The target is a bacterial anaerobic benzoate catabolism transcriptional regulator.

Target sequence, possibly a single domain: MAAKEILSKVGKRVRDLREAKGWSQEELGFQSGLHRNYIGGIERGERNLALLNLEKLAKALGVHARDLLP

Starting nanobody binder, numbered sequentially along the chain: EVQLVESGGGLVKPGGSLRLSCAASGFTFSDNSNFWFRQAPGKEREFVSAIFKDGFLLYADSVKGRFTISRDNAKNSLYLQMNSLRAEDTAVYYCVTLMKVGGRNRNYWGQGTLVTVSS

In silico complex, binder last:
């Protein structure tokens, strides 16, 4: 799977989970300890997502990091 | 006109099983990401399971291996098979879908169905 495709799939899953919770990108930022702009880039698949930040997002969203990966 | 109607909740003993159903009208489950959430008394709503628009399945750690989300496209219905139920699974369970309205996703929630796991 190409690197851009992996980032796109993860980003869409993060966005969908956030929106299902009714959270803004700012709220996910507060819950995960990440900046809102970073979250926006992640959700659009535009940023390379570091492993530690994937874990922060997964914890905030109530899932395991391994389950967000394709 | 979007409606989600859950059913299948009830009282069940620990170790038992229930199957929750959600019937959709005004939209198609297969075109959208779909979720089960639950809310126990005095607690915040929590994620249970998802079937994403691309067909990817996701489960909360607390239910993985015991619950199975599925979808029947012909009946336009979403399901949650719950096995090996525990007291901590007691909650109102909600069917949720994301649908794009005016260029933005909006979450839609059903009214919920109560699951009580008790001796």
């Amino acid at each position: 799977m190409a690197a851009k495709e992996i980032l796109s799939k993860v980003g869409k899953r993060v966005r969908d989970l956030r929106e299902a919770k009714g959270w803004s990108q700012e709220e996910l930022g507060f819950q995960s300890g990440l900046h809102r702009n970073y979250i926006g880039g992640i959700e659009r698949g535009e940023r390379n997502l570091a492993l530690l930040n994937l874990e922060k997002l997964a914890k905030a969203l109530g899932v395991h990091a391994r389950d967000l990966l394709p | 006109e979007v409606q989600l109607v859950e059913s299948g909740g009830g009282l069940v003993k620990p170790g038992g099983s229930l199957r929750l159903s959600c019937a959709a009208s005004g939209f198609t489950f297969s075109d959208n990401s779909n979720f089960w959430f639950r809310q126990a008394p005095g607690k915040e709503r929590e994620f249970v399971s998802a079937i994403f628009k691309d067909g990817f399945l996701l489960y909360a750690d607390s239910v993985k291996g015991r619950f199975t989300i599925s979808r029947d496209n012909a009946k336009n219905s979403l399901y949650l098979q719950m096995n090996s139920l525990r007291a901590e699974d007691t909650a109102v369970y909600y069917c949720v879908t994301l649908m794009k309205v005016g260029g933005r996703n909006r979450n839609y929630w059903g009214q919920g169905t109560l699951v009580t796991v008790s001796s």

All structures and binding effects here are computed predictions that only experiments could confirm.

## Design 1: L98R, K100L, N105Y

Q: In the binder's CDR3 loop, L98 rests against target D16 and E19, N105 hydrogen-bonds to E19, and K100 makes no consistent contact. What do L98R, K100L and N105Y do together?

A: Predicted affinity is lower, so the starting design remains the baseline for further substitutions. R98 forms salt bridges with D16 and E19 but sits near the target's positive R15. Y105 only grazes E19, and L100 stays uninvolved. Binder D61 gains a backbone hydrogen bond with target G62, while binder F52 and L58 lose target L17 and binder N107 loses its bond to target A20. Charge repulsion and lost contacts may outweigh the salt bridges.

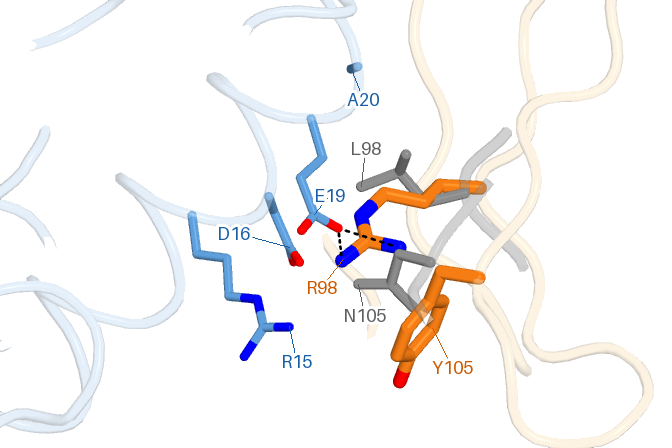
L98R and N105Y near target R15, D16, E19 and A20, with old side chains in gray, new ones in orange and target residues in blue. Each close-up shows one of several predicted models, with close polar atoms joined by dashes; some don't hold up in repeat predictions, and the text doesn't count them.

## Design 2: F35Y

Q: The binder's F35, in CDR1, lies against target D16, L17 and A20. What happens when F35Y adds a hydroxyl to the ring?

A: Predicted affinity is much lower, and the binder has no reliable modelled position on the target. Leucine and alanine side chains cannot hydrogen-bond, so the hydroxyl may be crowded or buried without a partner.

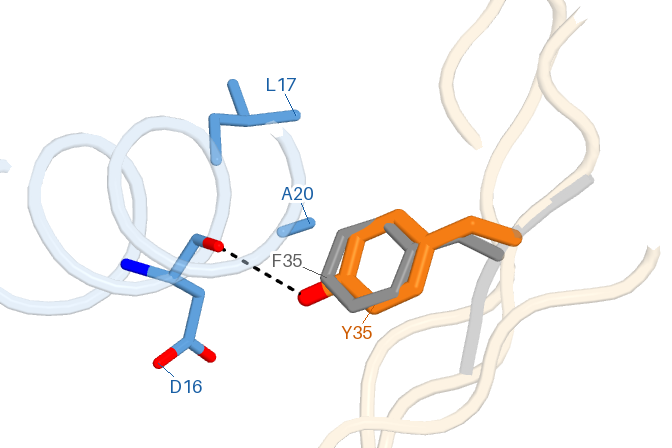
F35Y with target D16, L17 and A20.

## Design 3: F29L, L98R, R104G

Q: Binder F29 in CDR1 and R104 in CDR3 have no stable target contacts, while L98 touches target D16 and E19. How does combining F29L, L98R and R104G fare?

A: This design has lower predicted affinity than the baseline. Its placement is too uncertain to read contacts from. Arginine at 98 is a suspect, since design 1 shares it, but the other substitutions could alter loop shape.

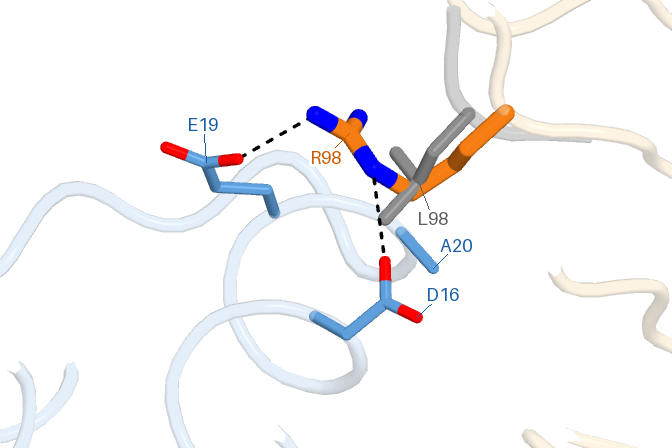
L98R beside target D16, E19 and A20.

## Design 4: F56D, L98R, N105Y

Q: The binder's F56, in CDR2, leans on target R13 and D67. Its L98 meets target D16 and E19, and its N105 bonds to E19. What follows from F56D, L98R and N105Y?

A: The result is far lower predicted affinity, with no dependable binding geometry. Aspartate could in principle pair with R13, but it removes a broad ring and brings negative charge toward D67. That may add to any cost of the CDR3 substitutions.

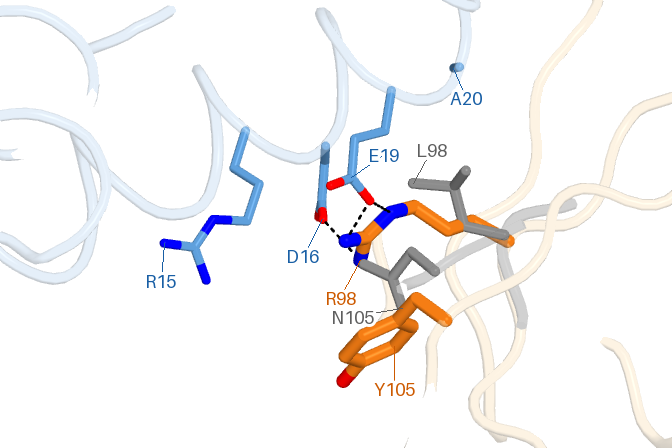
L98R and N105Y with target R15, D16, E19 and A20.

## Design 5: F56E, L58H, Y59N

Q: Along the binder's CDR2, F56 contacts target R13 and D67, L58 sits against target L17, V63 and D67, and Y59 brushes D67. What is the effect of F56E, L58H and Y59N?

A: Predicted affinity is much lower, and the complex is poorly defined. Making this stretch more polar probably sacrifices hydrophobic packing, including that against L17 and V63, though no single substitution can be blamed.

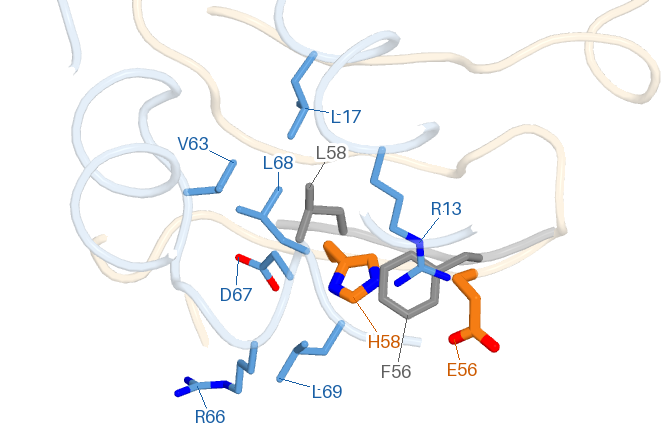
L58H and F56E among target R13, L17, V63 and R66 through L69.

## Design 6: F35I

Q: F35I replaces the binder ring touching target D16, L17 and A20 with a smaller, branched hydrophobic side chain. How does the design respond?

A: Its predicted affinity is far lower, and no clear binding arrangement emerges. Taken with F35Y, this suggests that the site favors a flat, fully nonpolar ring, and that hydrophobicity alone is not enough.

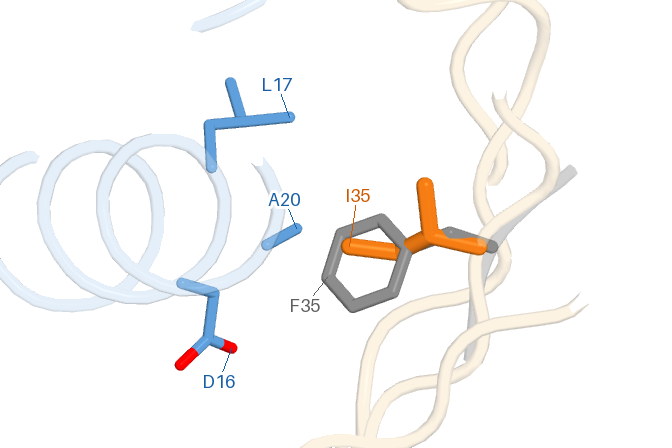
F35I beside target D16, L17 and A20.

## Design 7: F52W

Q: Binder F52, in CDR2, lies across target R13, D16 and L17. What does the larger ring system of F52W do?

A: Predicted affinity is higher, and F52W joins the baseline. W52 touches the same residues and adds a hydrogen bond to D16. Tryptophan offers an aromatic face with an NH donor at its edge, which likely suits a patch where a leucine adjoins an acidic residue.

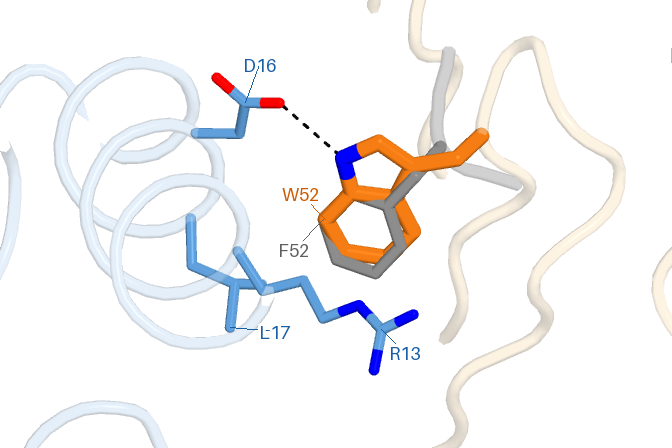
F52W with target R13, D16 and L17.

## Design 8: L98F

Q: The binder's L98 sits against target D16 and E19. What if L98F puts an aromatic ring there?

A: Against the new baseline, predicted affinity is much lower. The binder cannot be placed with confidence, so the cause is uncertain. A rigid, bulky ring may fit poorly here, and it offers the acidic side chains no hydrogen bond.

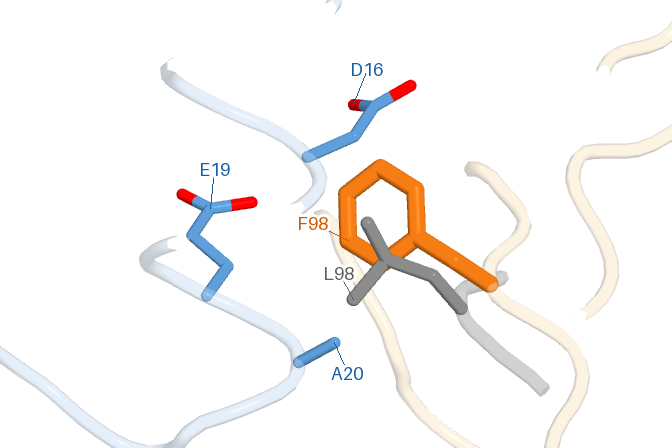
L98F near target D16, E19 and A20.

## Design 9: V96A

Q: Binder V96, at the base of CDR3, only skims target A20. What comes of trimming it with V96A?

A: Predicted affinity is essentially unchanged, and the baseline keeps valine. A96 has no lasting target contact. Binder W52 and L58 lose touch with target L17, while binder D61 gains a backbone hydrogen bond with target G62. These shifts may be minor or may cancel out.

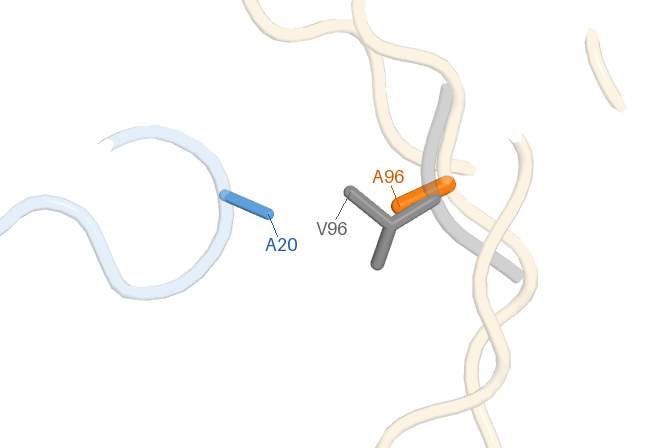
V96A with target A20.

## Design 10: F56S

Q: In the current baseline, binder F56 rests on target R13. How does a small polar side chain, F56S, compare?

A: It gives lower predicted affinity. S56 hardly reaches R13. An aromatic ring can lie along arginine's long side chain, and serine probably has too little surface to replace that contact.

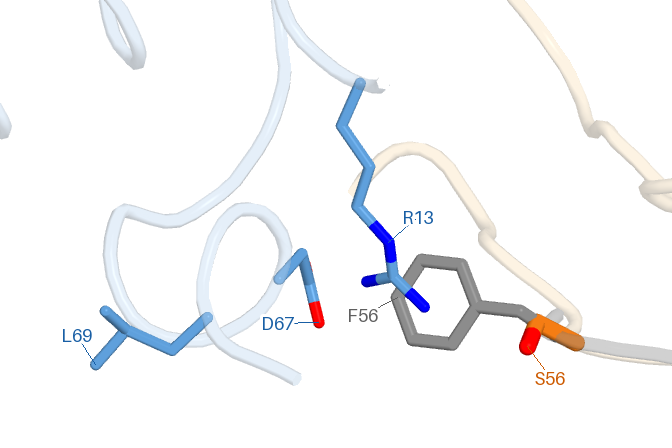
F56S near target R13, D67 and L69.

## Design 11: S33N, W52L, F56Y

Q: Binder S33, in CDR1, hydrogen-bonds to target D16. Binder W52 also bonds to D16 while covering target R13 and L17, and binder F56 touches R13. What do S33N, W52L and F56Y yield?

A: Together they leave predicted affinity far lower, without a trustworthy model of the interface. Leucine has neither tryptophan's broad face nor its donor, making W52L a plausible cause, but this design cannot separate the substitutions.

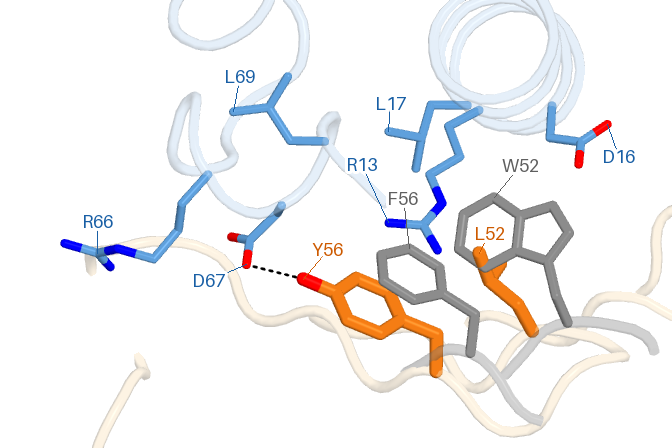
F56Y and W52L among target R13, D16, L17, R66, D67 and L69.

## Design 12: F56Y

Q: What does F56Y do alone, adding a hydroxyl to the binder ring that lies on target R13?

A: Predicted affinity is lower, so phenylalanine stays. Y56 still rests on R13 and gains hydrogen bonds to it and to the backbone of target D67. These contacts do not explain the result. One possibility is that the new bonds fail to repay the cost of stripping water from the hydroxyl.

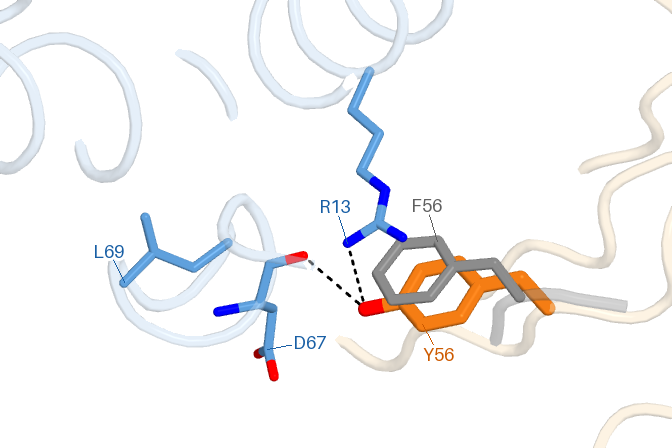
F56Y with target R13, D67 and L69.

## Design 13: F35Y, W52R, F56E

Q: Binder F35 contacts target D16, L17 and A20, binder W52 spans target R13, D16 and L17, and binder F56 meets R13. Where do F35Y, W52R and F56E lead?

A: They lead to much lower predicted affinity and an unresolved binding mode. F35Y was already costly alone. Replacing the other rings with charged side chains likely removes packing too, and R52 could be repelled by R13.

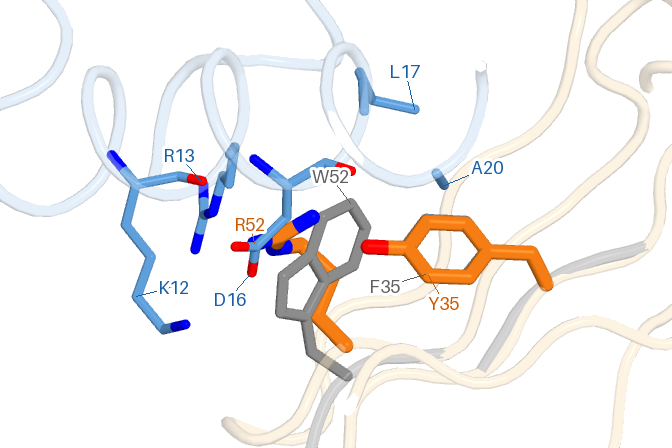
W52R and F35Y, with the variant laid onto the baseline's pose, near target K12, R13, D16, L17 and A20.

## Design 14: S33N

Q: The binder's S33 hydrogen-bonds to target D16. What happens when S33N alone trades its hydroxyl for an amide?

A: Predicted affinity is much higher, and S33N is carried forward alongside F52W. N33 still bonds to D16, and the backbone of binder framework residue R45 gains a hydrogen bond to target K21. The longer side chain may meet D16 with better geometry, though the contacts only partly explain so large a change. The drop in design 11 now appears to stem from its other substitutions.

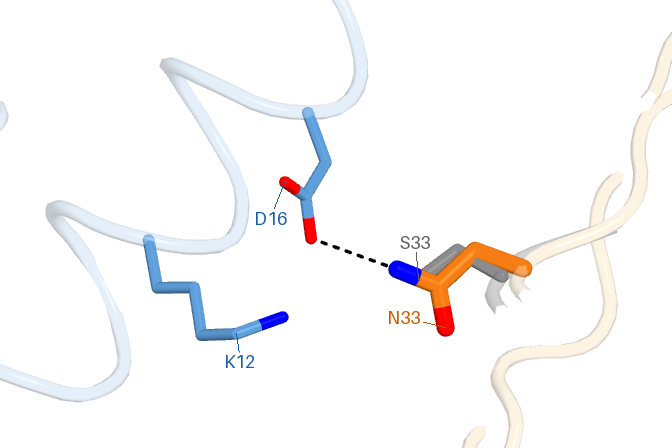
S33N beside target K12 and D16.

## Design 15: Y59V, L98Q, N105Y

Q: Binder Y59 lightly touches target V63 and D67. In CDR3, L98 lies against target D16 and E19, and N105 bonds to E19. What is the result of Y59V, L98Q and N105Y?

A: Predicted affinity is higher, and all three enter the baseline. Q98 sits against D16 and hydrogen-bonds to its backbone. Y105 spreads over target R15, D16 and E19 and bonds to D16, while V59 remains peripheral. Binder D61 gains contact with target V63, but binder F35, R45 and W52 lose their links to target D16, K21 and L17, respectively.

Neutral, flexible glutamine may suit this charged patch better than leucine, arginine or phenylalanine. It may also let Y105 settle in, as it does not alongside R98 in design 1. The gain still belongs to the combination.

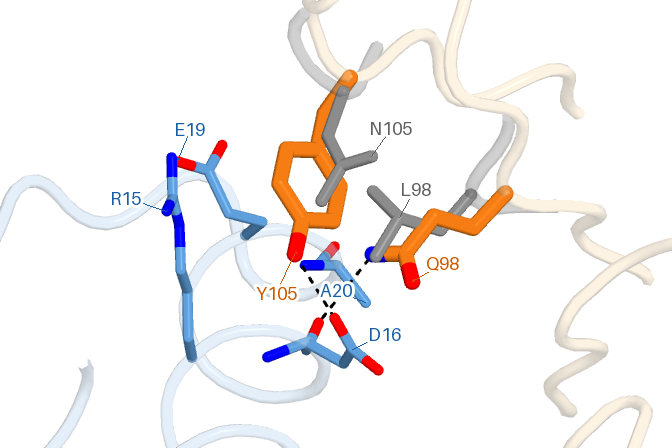
N105Y and L98Q with target R15, D16, E19 and A20.

## Design 16: L58V, Y105A, N107S

Q: Binder L58 now touches target V63, D67 and L68. In CDR3, Y105 covers target R15, D16 and E19, and N107 bonds to the E19 backbone. What does shortening them with L58V, Y105A and N107S do?

A: Predicted affinity is far lower, and the baseline stands. No convincing bound arrangement is found. The shorter side chains probably give up packing and hydrogen bonds at several sites, in shares that remain unknown.

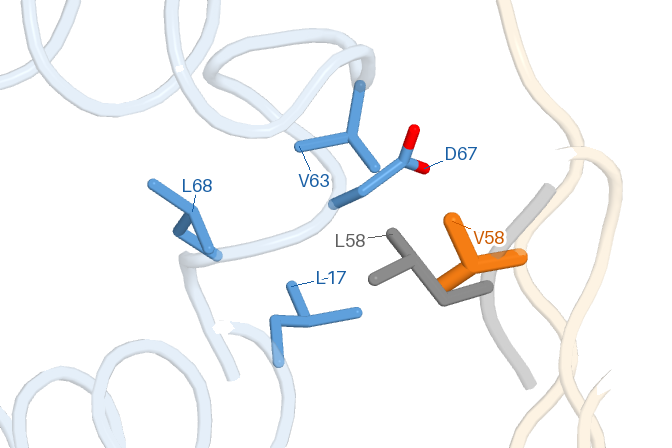
L58V near target L17, V63, D67 and L68.

## What the target favors

The best overall is design 15, which carries S33N, F52W, Y59V, L98Q and N105Y. Its predicted affinity is much higher than the starting design's, and its interface is modelled with confidence.

Final sequence: EVQLVESGGGLVKPGGSLRLSCAASGFTFSDNNNFWFRQAPGKEREFVSAIWKDGFLLVADSVKGRFTISRDNAKNSLYLQMNSLRAEDTAVYYCVTQMKVGGRYRNYWGQGTLVTVSS

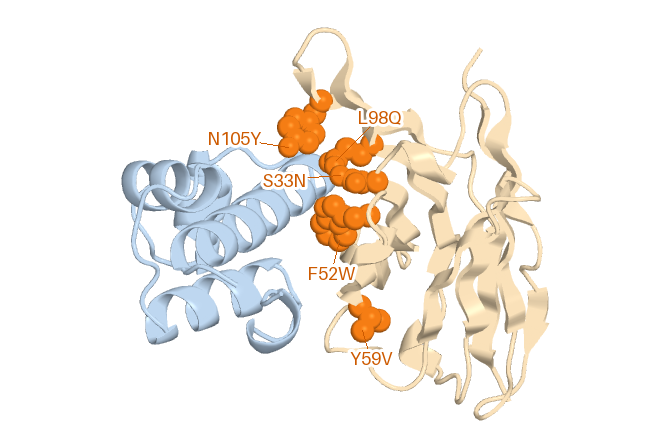
The final complex, with the target in pale blue, the binder in pale orange and side chains that differ from the start as orange spheres.

The predictions favor surrounding target D16, on a helix, with neutral hydrogen-bond donors. Binder N33 and W52 have the clearest support, each having been tested alone. Binder Q98 and Y105 are favored as part of a combination with V59.

Beside this polar cluster, the modelled interface relies on nonpolar side chains. Binder F35 covers target L17 and A20, binder F56 lies on target R13, and binder L58 meets target V63, D67 and L68. The framework's F37 adds packing against target A20 and K21, and its F47 against target L17 and V63. Binder D61 and N107 bond to the target backbone at G62 and E19, respectively, and binder K64 forms a salt bridge with target D67. The framework positions were never varied, so their preferences are untested.

The predictions argue for keeping phenylalanine at binder positions 35 and 56, where even tyrosine lowers computed affinity, and for avoiding it at 98. With less certainty, since the evidence comes from combinations, they also disfavor arginine at 98, leucine or arginine at 52, acidic residues at 56, histidine at 58, and shortening 58, 105 and 107 together.